# Fitting an antibody to a spectrin calponin-homology domain

How do you cover a surface that is oily in one place and charged in the next? Nonpolar side chains favor burial, while charges need partners to replace the water they lose. An antibody Fv meets this problem on the calponin-homology domain of human spectrin beta chain, non-erythrocytic 2. All structures and binding effects here are computed, and would need confirming by experiment.

Target sequence: AVQKKTFTKWVNSHLARVTCRVGDLYSDLRDGRNLLRLLEVLSGEILPKPTKGRMRIHCLENVDKALQFLKEQKVHLENMGSHDIVDGNHRLTLGLVWTIILRFQ

Starting antibody: VH: QVQLVQSGAEVKKPGASVKVSCKASGYTFTRYIMNWMRQAPGQGLEWMGWIMIIFSLATYADKFQGRVTFTLDTSISTAYMELSRLRSDDTAVYYCARGYNVYHYYFDYWGQGTLVTVSS VL: DVVMTQSPLSLPVTLGQPASISCRSSQSLVDSNGRSYLHWYLQKPGQSPQLLIYLASKRASGVPDRFSGSGSGTDFTLKISRVEAEDVGVYYCMQTFQELPTFGQGTKLEIK

The predicted pose of the binder on its target:
């Protein structure tokens, strides 16, 4: 609970620059769009455009784009896949955000 | 080589406070979580809490809430645990241990332990 | 609170023979992807605990392959295929699936 609050505040402090906000960390990262926006803000690089659509396959594609970018940034993602984020797995969603914090803060 | 070196044994009277240090080396201190455990003589392990070093954000087990404080000095890669209003049943060996990451939470390296004896 | 129950609490073993330690959790420790957040530690006499097994079955660095872990969900087992004198100590299971880590009460392994 404390981790969720702290991580949400950190994410929103960066997303504010692109007028985006996460209300519920576990649900609002599932479609991958906020992850891609966050990584663009943090890195200053242009990431692949999100796949349009609301189906599970589209969410998986977007999250995979984010995870591939992190792999290119030499970020190690132990025992984590796109489905963990799309399914809203609490522990692994926090783990992903933690890994991003460590890389970019 | 990851290493956690704790401060030496202490003898305290009831009502006093104790502050145990844990100096880390061989890794990037701020990238991990520091945990604190204790073990009363002849008994098992008890988790006291942890601190997320990058945010200086501590979480304490309910039993210790209000009596324990975790602090840091990141310039010397050192974590501290202070336990106040000591009682005789606080006599234990106190351990620091490194938490691998926030989503698997196992403790891969432990300090050597610090015996705190509370007696009148 | 998640209660971790070990059995046996005392385990005398003949050198060179196998040993088996059980750990049962009051709640499931497995996530949706099959990961079990159960870890095993050995505390040798006069020493601090050391990690043996993490995530139910993965050996920590430097741990001999005679140590193995198995199980999922609520029932877990640590096995030693051939006990050596250096294996003497107290074995603890620990869960980290629920928000507060909890330890089993310990199993003291002795050479008889």
């Amino acid at each position: 609970a404390v981790q969720k609050k702290t991580f949400t505040k950190w994410v929103n402090s960066h997303l504010a620059r692109v007028t985006c906000r996460v209300g519920d960390l576990y649900s609002d990262l599932r479609d991958g769009r906020n992850l891609l926006r966050l990584l663009e803000v943090l890195s200053g690089e242009i990431l692949p455009k999100p796949t349009k659509g609301r189906m599970r396959i589209h969410c998986l594609e977007n999250v995979d784009k984010a995870l591939q970018f992190l792999k290119e940034q030499k970020v190690h993602l132990e025992n984590m896949g796109s489905h963990d984020i799309v399914d809203g797995n609490h522990r692994l969603t926090l783990g992903l955000v933690w890994t991003i914090i460590l890389r970019f803060q | 080589q990851v290493q956690l070196v704790q401060s030496g044994a202490e003898v305290k009277k009831p009502g006093a406070s104790v502050k145990v240090s844990c100096k880390a080396s061989g890794y990037t201190f701020t990238r991990y979580i520091m945990n604190w455990m204790r073990q009363a003589p002849g008994q098992g392990l008890e988790w006291m809490g942890w601190i997320m070093i990058i945010f200086s954000l501590a979480t304490y087990a309910d039993k210790f809430q209000g009596r324990v404080t975790f602090t840091l000095d990141t310039s010397i890669s050192t974590a501290y645990m202070e336990l106040s209003r000591l009682r005789s049943d606080d006599t234990a060996v106190y351990y620091c241990a490194r938490g691998y990451n926030v989503y698997h939470y196992y403790f891969d390296y432990w300090g050597q332990g610090t015996l705190v004896t509370v007696s009148s | 609170d998640v209660v971790m129950t070990q059995s046996p609490l005392s385990l005398p073993v003949t050198l060179g023979q196998p040993a088996s330690i059980s750990c049962r959790s009051s709640q499931s420790l497995v996530d949706s992807n099959g990961r079990s957040y159960l870890h095993w530690y050995l505390q040798k006499p006069g020493q601090s605990p050391q990690l043996l097994i993490y995530l139910a079955s993965k050996r920590a660095s430097g741990v001999p392959d005679r140590f193995s872990g198995s199980g999922s969900g609520t029932d877990f087992t640590l096995k030693i295929s051939r006990v050596e004198a250096e294996d003497v100590g107290v074995y603890y299971c620990m869960q980290t699936f629920q928000e507060l880590p909890t330890f089993g009460q310990g199993t003291k392994l002795e050479i008889k």

HC and LC mark the antibody's heavy and light chains, each numbered sequentially. Initially, HC loops cover the target's helical residues Phe7, Trp10 and Trp98, while LC loops meet its Asp84 and Arg91. Each mutant is built on, and compared with, the best design so far: the incumbent.

## 1. HC 57 and 104, LC 96

Should we expect HC p.Leu57Val, HC p.His104Val and LC p.Thr96Asp to change binding?

Result: Yes, predicted binding improves, and this mutant becomes the incumbent.

The shorter HC Val57 eases away from target Val2 and Thr6, and HC Val104 gives up histidine's contact with target Asn79. LC Asp96 keeps a backbone hydrogen bond to target Arg91 and brings a complementary charge. HC Tyr105 also gains contacts with target Gln3 and Arg91. No single substitution can take the credit.

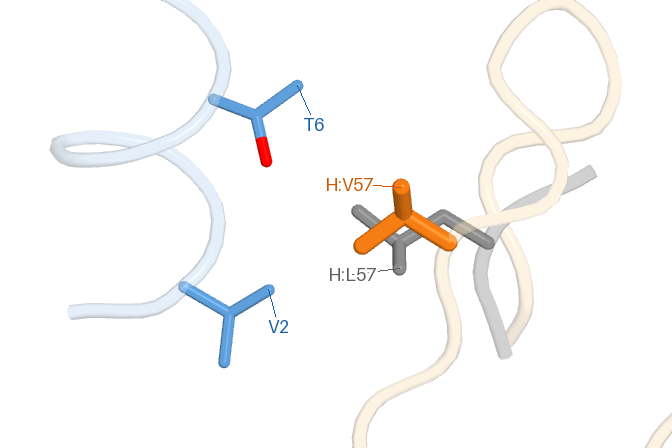
HC p.Leu57Val beside target Val2 and Thr6, with the old side chain gray, the new orange and the target blue. In every panel, a dashed line is a polar contact in that particular model; the text goes by what most predictions agree on, which may be fewer bonds.

## 2. HC 57, LC 37

Is HC p.Val57Leu with LC p.Tyr37Phe an upgrade?

Result: No, it is a predicted downgrade, so the incumbent stays.

Leucine again nestles against target Val2 and Thr6, while phenylalanine preserves the contact with target Arg91. The extra packing does not explain the decline; either leucine's bulk or the missing hydroxyl may matter.

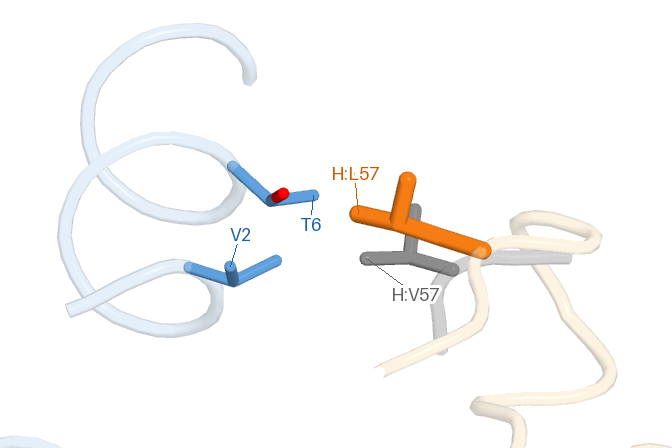
HC p.Val57Leu beside target Val2 and Thr6.

## 3. HC 102, LC 37

Do HC p.Val102Ile and LC p.Tyr37Phe make binding tighter or looser?

Result: Looser, by prediction, and neither is kept.

In CDR-H3, isoleucine retains target Gly95 and Trp98 and also reaches Gln3 and Phe7. LC Phe37 still rests on target Arg91. Its presence in both losing mutants casts suspicion on removing the hydroxyl, though that change is never tested alone.

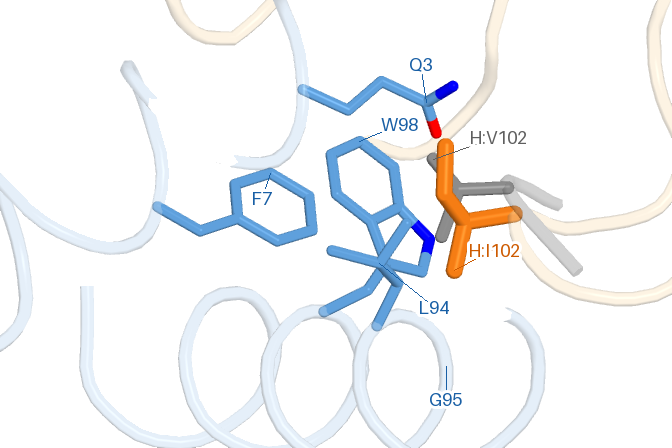
HC p.Val102Ile among target Gln3, Phe7, Gly95 and Trp98.

## 4. HC 103

Does HC p.Tyr103Ala leave binding intact, or change it?

Result: Computed binding changes for the better, and alanine is carried forward.

Tyrosine hydrogen-bonds to the target's Glu78 backbone and lies against Met80, Arg91, Leu92 and Gly95. Alanine keeps only a backbone hydrogen bond to Arg91. However, HC Ile33, Tyr100 and Val102 now engage target Trp98, Glu78 and Leu94, respectively. Removing the ring may let its neighbors settle more comfortably.

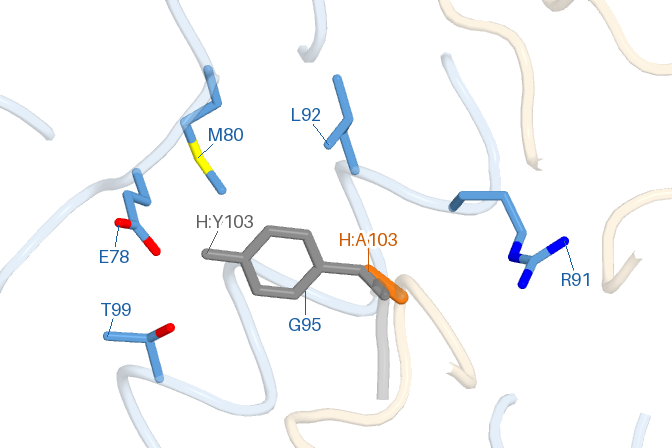
HC p.Tyr103Ala among target Glu78, Met80, Arg91, Leu92 and Gly95.

## 5. HC 55, LC 33

Do HC p.Phe55Ser and LC p.Asn33Tyr improve on the incumbent?

Result: No, they are a large predicted downgrade and are discarded.

HC Phe55 sits against target Thr6, Phe7, Trp10 and Ile101, and LC Asn33 hydrogen-bonds to target Asp84. The mutant cannot be placed reliably, so its contacts are unknown. Losing an aromatic anchor is a plausible cause, but the bulky new tyrosine could contribute.

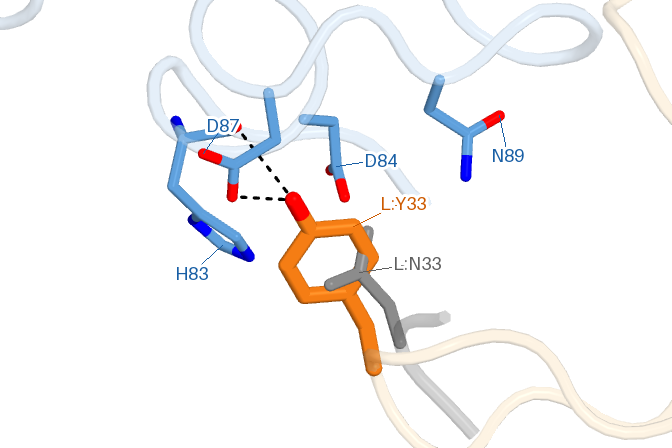
LC p.Asn33Tyr near target His83, Asp84, Asp87 and Asn89.

## 6. HC 50

Does the HC p.Trp50His mutant bind more tightly or more loosely?

Result: Neither; it is predicted to bind about as well, and tryptophan stays.

The smaller ring only grazes target Gln3. HC Val102 and Tyr105 close in on that residue, perhaps compensating.

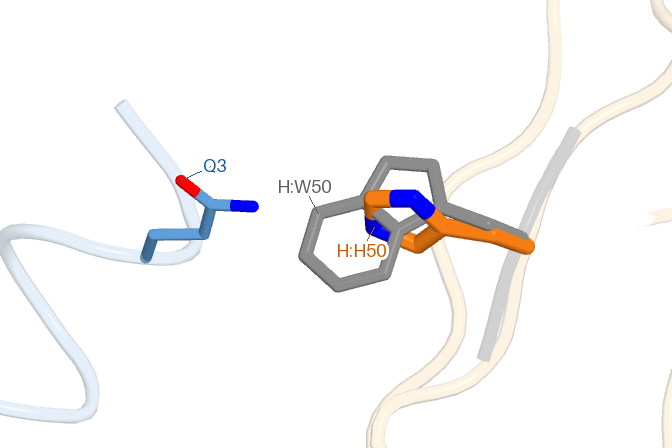
HC p.Trp50His beside target Gln3.

## 7. HC 105

Should HC p.Tyr105Ser alter binding?

Result: Modelled binding is essentially intact, and the incumbent remains.

Serine loses tyrosine's hydrogen bond to target Gln3 and merely brushes Arg91. Elsewhere, gains and losses may cancel: HC Asn101 meets target Trp98, for example, while HC Tyr100 releases target Glu78.

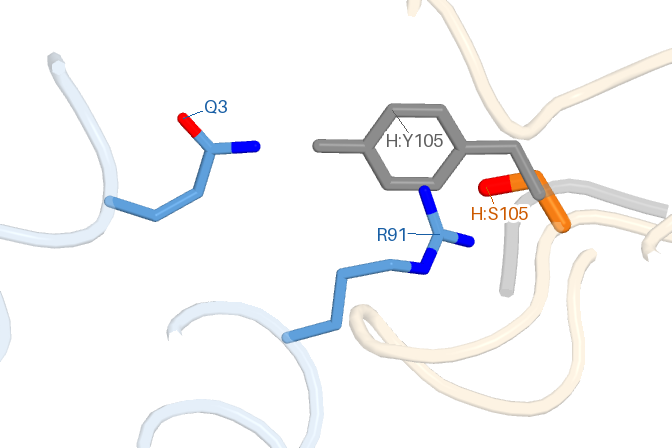
HC p.Tyr105Ser with target Gln3 and Arg91.

## 8. HC 105

Is HC p.Tyr105Ile an upgrade?

Result: No, it is a predicted sideways move and is not adopted.

Isoleucine also forfeits the bond to target Gln3, while HC Ala103 settles against target Arg91 and Leu92. With both polar and nonpolar replacements tolerated, that bond looks dispensable.

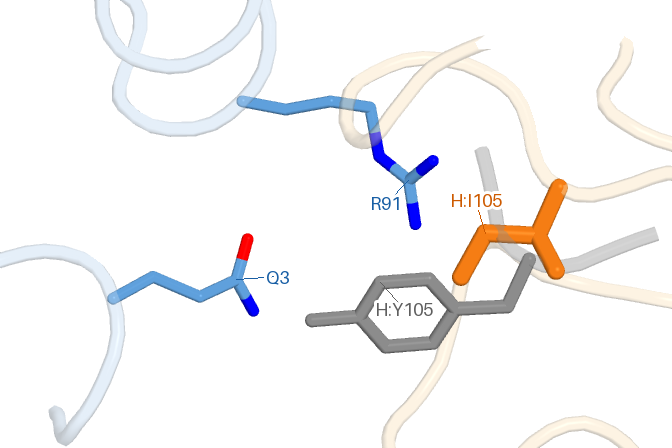
HC p.Tyr105Ile with target Gln3 and Arg91.

## 9. HC 54 and 100

Do HC p.Ile54Leu and HC p.Tyr100Glu tighten or loosen binding?

Result: They tighten predicted binding slightly, and both are kept.

Leucine holds target Gln105 but leaves Trp98, which HC Phe55 picks up. Glutamate loses tyrosine's hydrogen bond to target Glu78 and scarcely reaches Trp98. These exchanges do not clearly explain the gain.

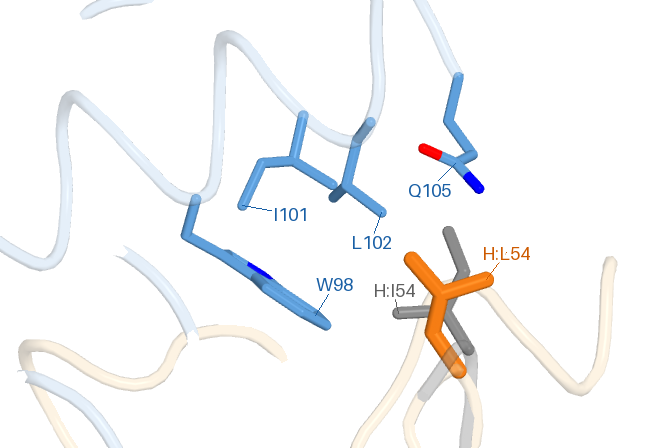
HC p.Ile54Leu among target Trp98, Ile101, Leu102 and Gln105.

## 10. LC 33

Will LC p.Asn33Arg leave binding as it is?

Result: No, computed binding improves, giving a new incumbent.

This CDR-L1 position trades a hydrogen bond to target Asp84 for packing against His83. LC Tyr54 gains a hydrogen bond to target Glu78, while LC Phe97 loses its backbone bond to target Arg91. Arginine's length and positive charge probably suit the target's nearby Asp84 and Asp87.

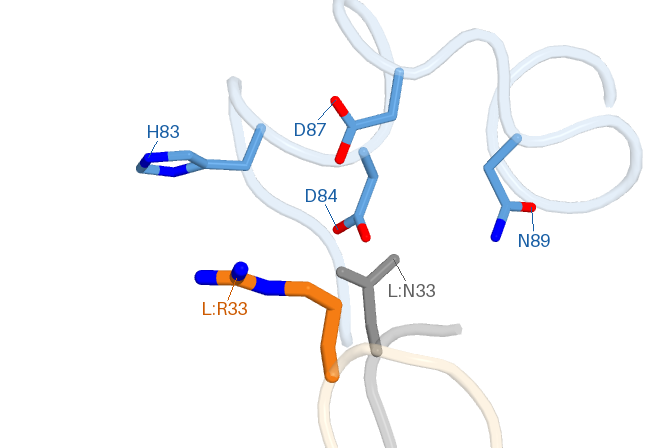
LC p.Asn33Arg near target His83, Asp84, Asp87 and Asn89.

## 11. HC 58 and 105

Is HC p.Ala58Pro with HC p.Tyr105Ile an upgrade?

Result: Yes, a slight predicted upgrade, and both carry forward.

Neither new residue touches the target consistently. HC Ile33 gains contact with target Trp98 as HC Val57 slips from target Val2. Isoleucine alone is neutral in an earlier background, so proline may help by stiffening CDR-H2, though its effect is not isolated.

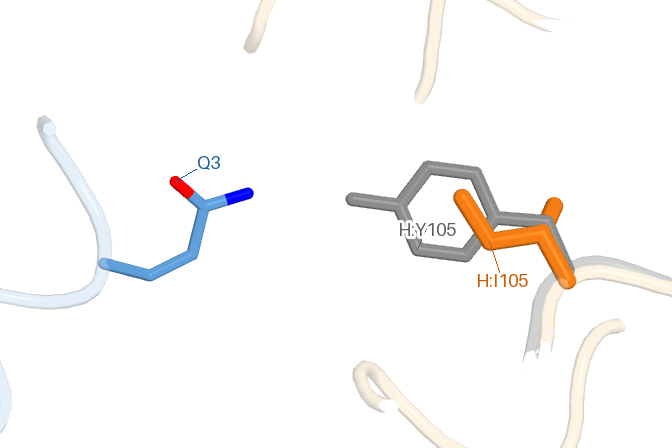
HC p.Tyr105Ile with target Gln3.

## 12. HC 50 and 57, LC 35

Is binding tighter or looser with HC p.Trp50Gln, HC p.Val57Gln and LC p.Arg35Lys?

Result: Looser, as modelled, so the incumbent holds.

HC Gln50, like tryptophan, only skims target Gln3, while HC Gln57 contacts target Val2 and hydrogen-bonds to Thr6. LC Lys35 turns to target Asn79, abandoning arginine's salt bridge with Asp84, and LC Arg33 loses a bridge to target Asp87. The new hydrogen bonds may not repay those lost charge pairs.

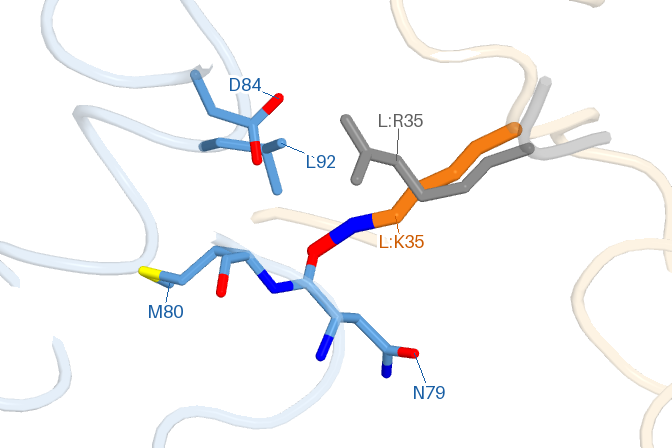
LC p.Arg35Lys among target Asn79, Met80, Asp84 and Leu92.

## 13. HC 57 and 100, LC 29

Should we expect HC p.Val57Leu, HC p.Glu100Tyr and LC p.Leu29Val to change binding?

Result: Yes, predicted binding worsens, and none is kept.

HC Leu57 presses on target Val2 and Gln3. HC Tyr100 retains a backbone hydrogen bond to target Trp98 and adds contact with Leu102, while LC position 29 stays off the interface. HC Phe55, however, loses target Trp10, so added bulk may be unsettling CDR-H2.

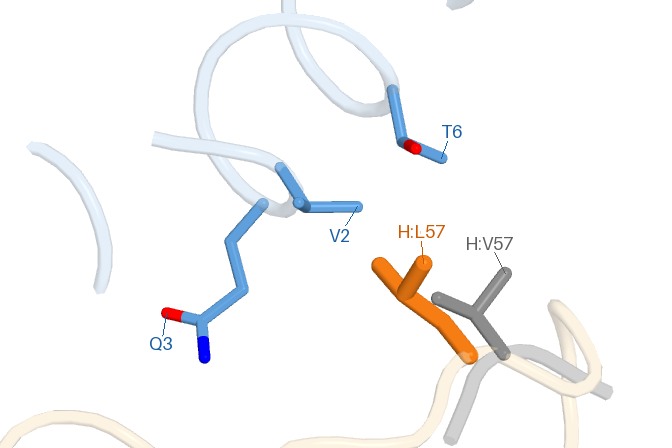
HC p.Val57Leu beside target Val2, Gln3 and Thr6.

## 14. LC 32

Is LC p.Ser32Lys an upgrade?

Result: Yes, a slight one by prediction, and lysine is kept.

Neither side chain makes a lasting target contact, so contacts offer no explanation. Longer-range attraction to target Asp87 is one possibility.

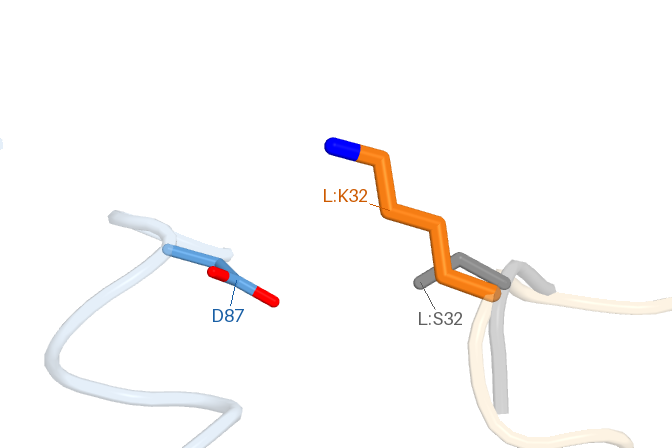
LC p.Ser32Lys near target Asp87.

## What the target asks for

Mutant 14 is the overall best, predicted to bind far better than the starting antibody.

Final sequence: VH: QVQLVQSGAEVKKPGASVKVSCKASGYTFTRYIMNWMRQAPGQGLEWMGWIMILFSVPTYADKFQGRVTFTLDTSISTAYMELSRLRSDDTAVYYCARGENVAVIYFDYWGQGTLVTVSS VL: DVVMTQSPLSLPVTLGQPASISCRSSQSLVDKRGRSYLHWYLQKPGQSPQLLIYLASKRASGVPDRFSGSGSGTDFTLKISRVEAEDVGVYYCMQDFQELPTFGQGTKLEIK

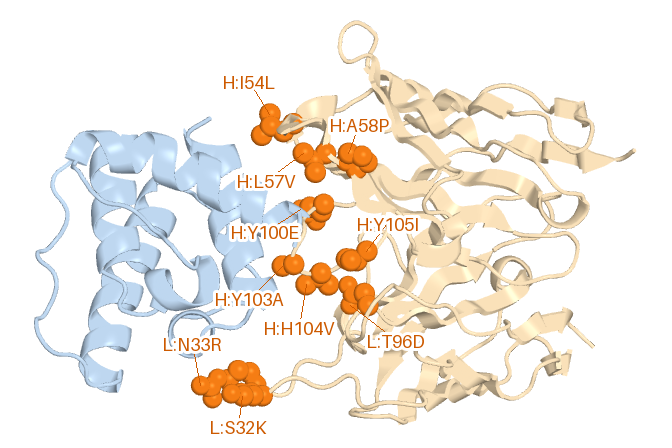
The final complex, with the target pale blue, the antibody pale orange and side chains that differ from the start as orange spheres.

On the target's oily patch around Phe7, Trp10 and Trp98, the predictions favor nonpolar cover: aromatic HC Phe55, supported by HC Ile33, Met52 and Val102. They prefer small alanine to tyrosine at HC 103, where the backbone binds target Arg91, and tolerate varied side chains at HC 105.

On the polar side, they favor complementary charges: LC Arg35 with target Asp84, LC Arg33 by target His83 and Asp87, and LC Asp96 in a salt bridge with target Arg91, which LC Tyr37 also flanks.

They caution against serine at HC 55, side chains longer than valine at HC 57, lysine at LC 35 and phenylalanine at LC 37, although each warning comes from combined substitutions. Avoid adding bulk merely to add contacts, since more packing here often accompanies weaker predicted binding.